The ribonuclease VapC offers a binder a chemically mixed site: leucine, isoleucine and glycine lie among charged side chains and exposed backbone. A partner must cover the nonpolar surface while accommodating the polar groups around it.

Target sequence: MIHLDTSFLIGALARGSPEDRKLREWLGASEHLGMSAIAWAEFLCGPIDKSVLKLATGIIRRRSSFAEEQAIIAARLFNESGRQRGTFVDCMIAATALSEGALIATSNVSDFRRFEPFGLKMAPC

Starting minibinder, 63 residues: SKPRELLIELYEVARAFLEELIAAKEAGELSKEEVERRMKEFEELNKKFSELREKIYKEQAAQ

Predicted starting complex, target first:
């Protein structure tokens, strides 16, 4: 299972981008592509064309729930990675991936590397 | 494999159709009825893509 974050999904929708090429590779390999409900909500907050939304729902097989289990993990990640202002959304996204044993695919790799000591794994490029 | 090659081809066709539709809408070239008609065509392409993807996924899980 690979969870896309919002930045990766947006990048993948731009033809010819590095994210577009990786997405095509994963589709061809029949990888399981998911997304946290938090990252999905972030995507929906953008100015999304209705047809783009339909394409995105065809790409993302699973939109994974954020419940108490994920909240506990997200709080641990935030508290133990330095309580940095503006990082809690990333903590929630990382916690959802961790709770499902998923790899994370992101255009902002540096933003998620801080969670590797807690078991978060990046999707291969 | 031919099913995975077909999957990528369906994705390419759906993406190209989507991009042409968005460009024509932004250029103001389409009536409301024309947008709705083209959306239905896109939905059919996207459905074929999703169904083939599920079929390939289920066949892999059975192995």

All structures and binding effects here are computed, not measured, and may be mistaken. Each mutant is made from and compared with the template, the best design so far.

## Mutant 1

Problem: What do binder replacements I22->T in helix 1 and F49->E in helix 2 do?

Solution: The mutant is far less likely to bind, by the model, and has no reliable pose. In the template, I22 touches target D49, and F49 covers target L27 and G58. A carboxylate probably suits that nonpolar patch poorly, though either replacement could be responsible.

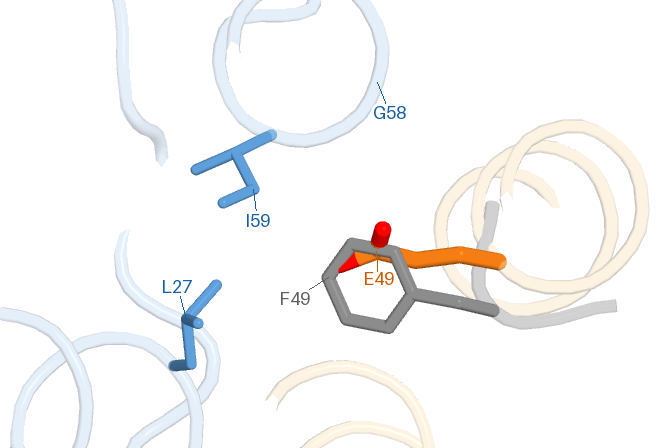
F49->E beside target L27, G58 and I59, with the old side chain gray, the new orange and target residues blue. Here and below, any dashes link polar atoms that lie close in one sampled model; the discussion ignores those that don't recur across predictions.

## Mutant 2

Problem: How do I8->M in helix 1 and Y57->H in helix 2 fare?

Solution: Much tighter binding is predicted, and this becomes the template. Flexible M8 retains target L27 and G28 and also reaches R24. H57 still touches target H32, but trades tyrosine's hydrogen bond there for one to the target's S30 backbone, and leaves target R61. Either replacement may supply the gain.

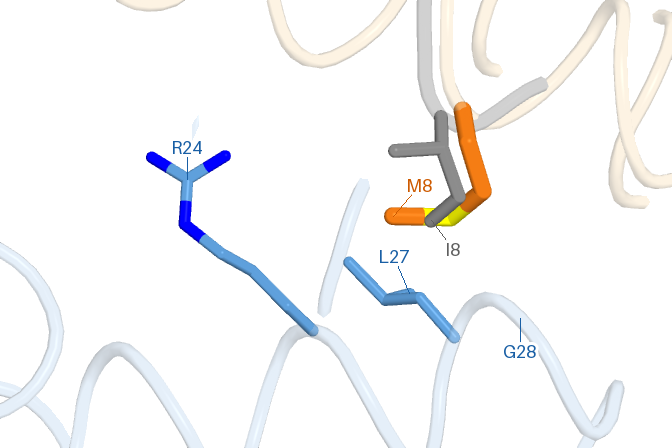
I8->M with target R24, L27 and G28.

## Mutant 3

Problem: What follows from E19->D in helix 1 and S50->E in helix 2?

Solution: Predicted binding is about unchanged, so the template stays. The shorter D19 loses a salt bridge to target R15, as does binder E12, while E50 settles against target G58. These effects may cancel.

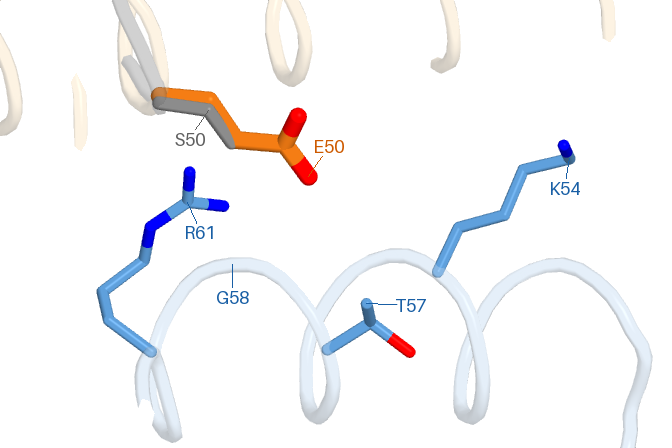
S50->E with target K54, G58 and R61.

## Mutant 4

Problem: What happens with two aromatics, M8->W and, in helix 2, N46->Y?

Solution: The pair is computed to be strongly unfavorable, leaving the binder's placement uncertain. The rings may crowd the places where M8 meets target R24, L27 and G28 and where N46 hydrogen-bonds to the target's K54 backbone.

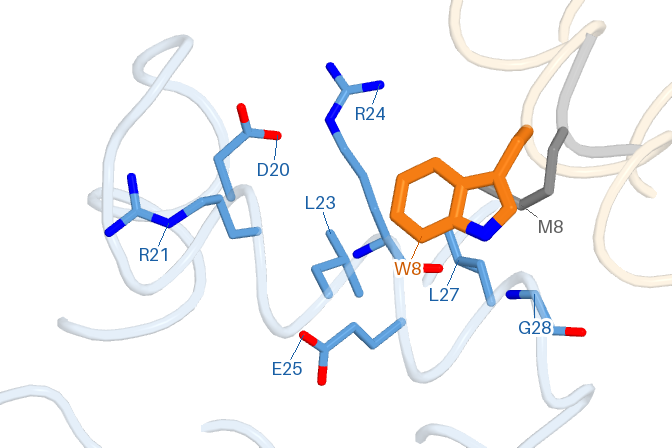
M8->W laid onto the template's pose, near target R24, L27 and G28.

## Mutant 5

Problem: How does M8->E with H57->Y compare?

Solution: A far weaker binder is expected, with no dependable pose. Tyrosine replaces the histidine bonded to target S30, but the starting design already accommodates Y57. Suspicion therefore falls on E8, which would bring charge against target L27 and G28.

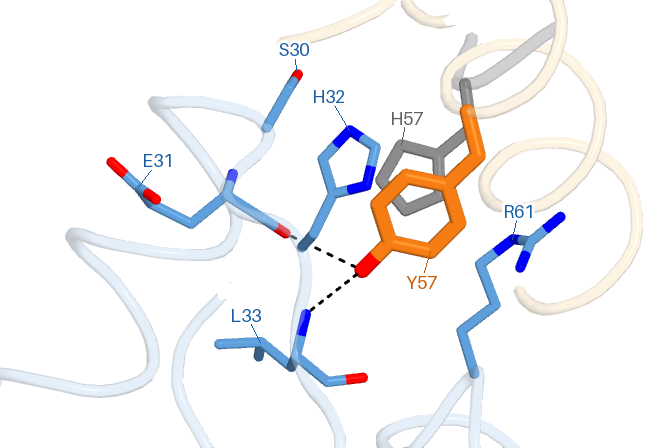
H57->Y with target S30, H32 and R61.

## Mutant 6

Problem: What is the effect of R15->V in helix 1 with N46->Q?

Solution: By the model, binding is much less likely, and no clear pose emerges. Valine cannot reproduce binder R15's salt bridge to target D20 or its hydrogen bonds to the target's A12 and L13 backbone. The longer Q46 may also miss the backbone of target K54.

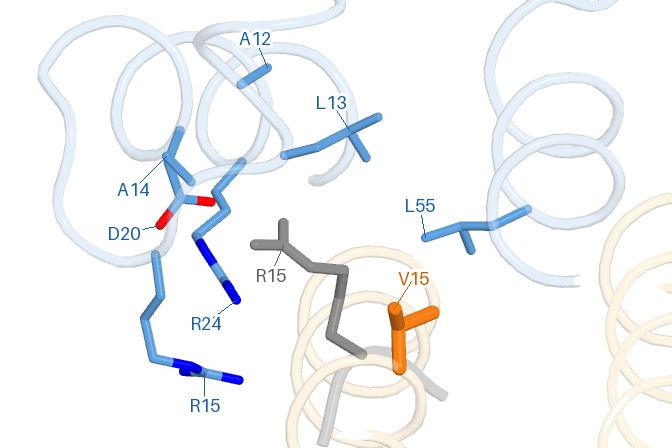
R15->V laid onto the template's pose, near target A12, L13 and D20.

## Mutant 7

Problem: What comes of R53->F and E54->R, neighbors in helix 2?

Solution: This mutant is predicted to bind far more weakly. F53 still touches target L27 but loses arginine's hydrogen bonds to the target's E31 and I59 backbone. R54 puts a like charge beside target R61, replacing a salt bridge. Both plausibly hurt.

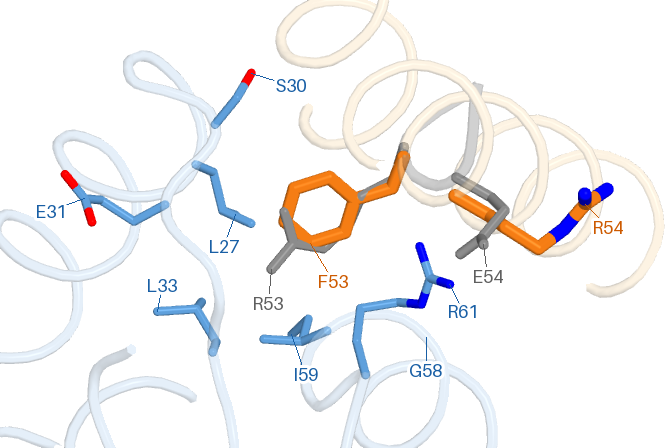
R53->F and E54->R with target L27, E31, I59 and R61.

## Mutant 8

Problem: How do R4->D, early in helix 1, and S50->Q perform?

Solution: Together they are computed to be unfavorable. D4 keeps a hydrogen bond to target S30, and Q50 rests on target G58. The cost may lie elsewhere, as binder M39 leaves target K54 and binder F49 leaves target L27.

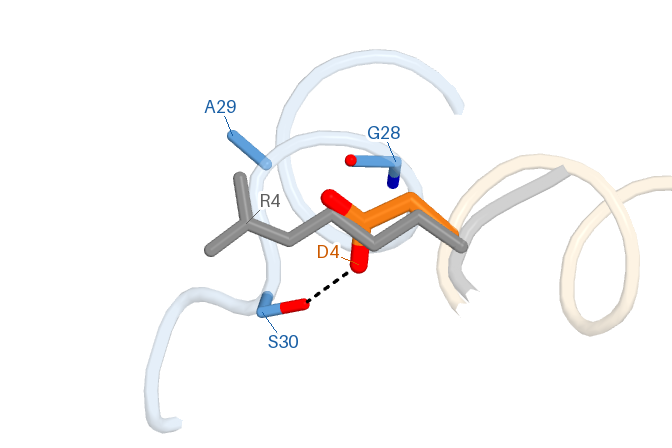
R4->D with target G28, A29 and S30.

## Mutant 9

Problem: What about L18->F in helix 1 and E43->Q in helix 2?

Solution: Much weaker binding is predicted, without a trustworthy pose. L18 fits against target S51, V52 and L55, where a ring may be too bulky. Neutral Q43 cannot keep the salt bridge to target K54.

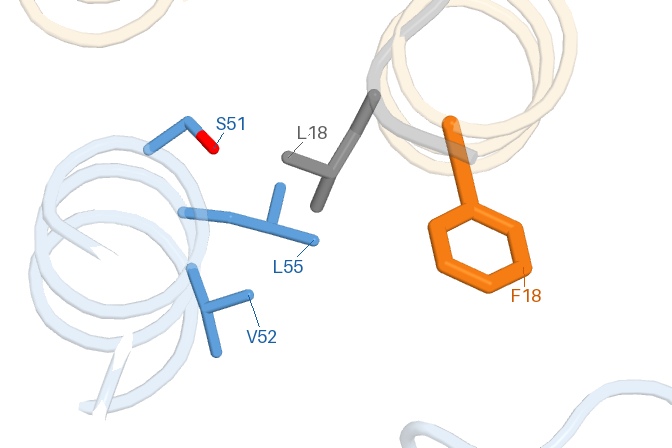
L18->F laid onto the template's pose, near target S51, V52 and L55.

## Mutant 10

Problem: Where do E12->D and E19->V, both in helix 1, lead?

Solution: The mutant is expected to be a weaker binder. Both salt bridges to target R15 disappear, though D12 holds target R24. Mutant 3 loses the same bridges with little effect, so they alone do not explain this. Binder Y11 also leaves target R24, which may contribute.

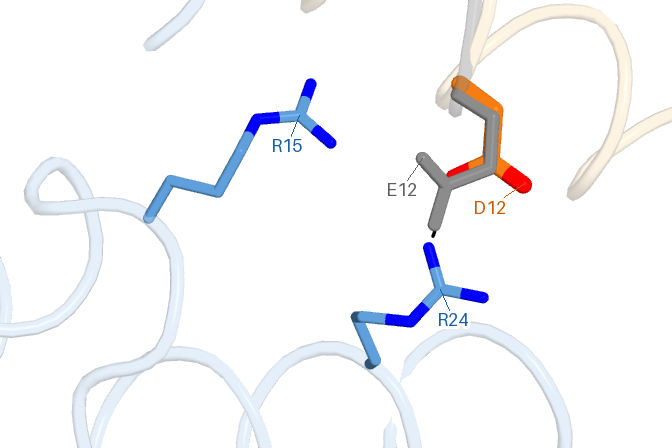
E12->D with target R15 and R24.

## Mutant 11

Problem: What do I22->V and H57->K bring?

Solution: The model finds binding far less likely and cannot place the binder reliably. Valine shortens the side chain touching target D49, and lysine lacks the ring lying against target S30 and H32. Their separate effects are unknown.

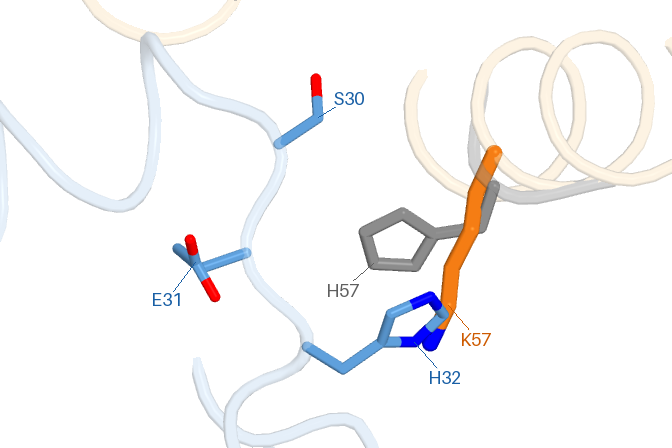
H57->K laid onto the template's pose, near target S30, E31 and H32.

## Mutant 12

Problem: How does A16->S in helix 1 with F49->W turn out?

Solution: It is predicted to bind more tightly and becomes the template. Serine's hydroxyl adds a hydrogen bond to target R15, which alanine only grazes. W49 meets the same target L27, G58 and I59 as phenylalanine, perhaps covering them more fully.

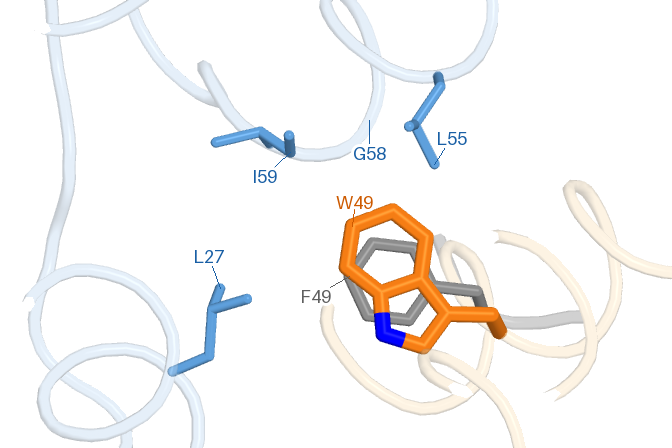
F49->W with target L27, L55, G58 and I59.

## Mutant 13

Problem: What results from N46->F and H57->R?

Solution: A weaker binder is expected. F46 gains contact with target L55 and G58 but gives up the hydrogen bond to the target's K54 backbone. R57 bonds to target H32 instead of S30 and approaches target R61, which may repel it.

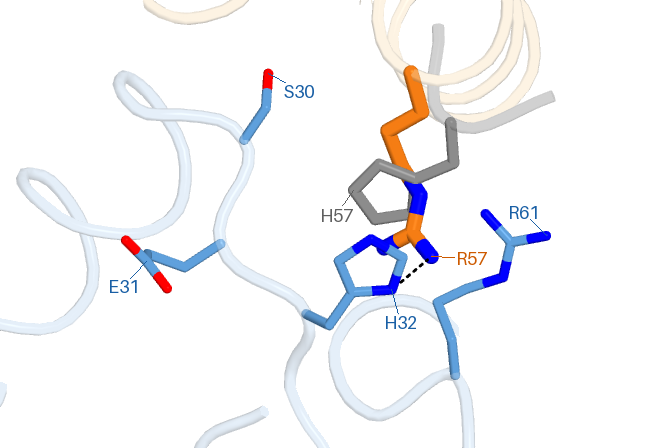
H57->R with target S30, H32 and R61.

## Mutant 14

Problem: What do M39->E and S50->V do in helix 2?

Solution: The pair is computed to be favorable, and both enter the template. The old side chains scarcely reach the target. Now E39 forms a salt bridge with target K50, and V50 lies against target G58, where the absent side chain probably allows close packing.

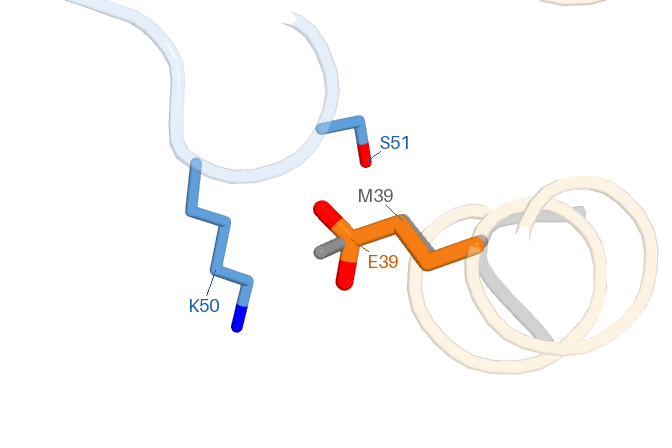
M39->E with target K50 and S51.

## Mutant 15

Problem: How does E12->D fare with the charge reversal E39->R?

Solution: Binding is about equally likely, by the model, and the template stays. D12 keeps both bridges to target R15 and R24. R39 faces a like charge in target K50 but pairs with target D49, while binder E36 takes over the K50 bridge, apparently compensating.

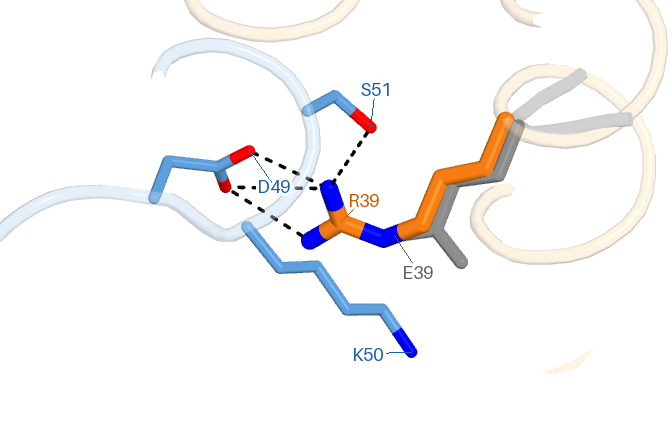
E39->R with target D49, K50 and S51.

## Mutant 16

Problem: What happens with two tyrosines, E12->Y and W49->Y?

Solution: The prediction is for far weaker binding. Uncharged Y12 forfeits the bridges to target R15 and R24. Y49 only brushes target L27 and G58, whereas tryptophan covers target L55, G58 and I59. Both losses probably matter.

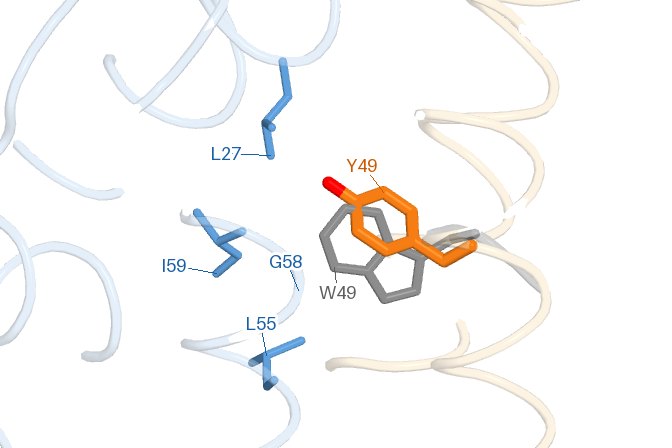
W49->Y with target L27, L55, G58 and I59.

## What the target wants

The best design is mutant 14, carrying I8->M, A16->S, M39->E, F49->W, S50->V and Y57->H. Its interface is modelled with confidence, and it is predicted to bind far more tightly than the start.

Final sequence: SKPRELLMELYEVARSFLEELIAAKEAGELSKEEVERREKEFEELNKKWVELREKIHKEQAAQ

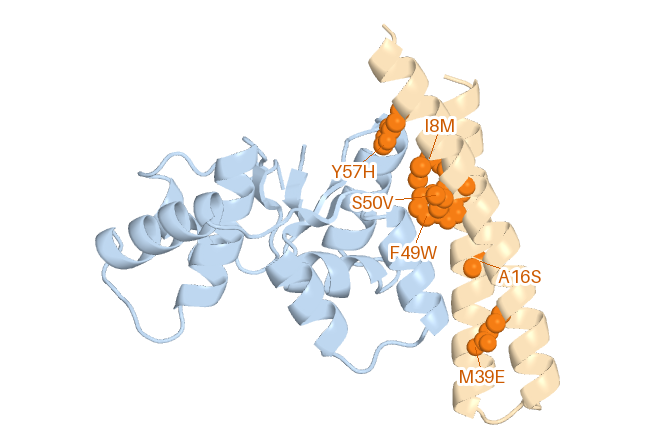
The final complex, with the target pale blue, the binder pale orange and replaced side chains as orange spheres.

The predictions favor a nonpolar center, with binder M8, Y11, L18, F42, W49 and V50 covering target L27, G28, V52, L55, G58 and I59. Around it, they favor hydrogen bonds to the target's backbone from binder R15, N46, R53 and H57. Acids at binder positions 12, 19, 39, 43 and 54 meet the target's arginines and lysines, and S16 adds a small polar contact. Position 39 also appears to tolerate arginine.

Because replacements come in pairs, individual cautions are inferences. The predictions argue against acids at binder positions 8 and 49, bulky rings at 8, 18 and 46, positive charge at 54 and 57 near target R61, and removing the binder's arginines at 15 and 53.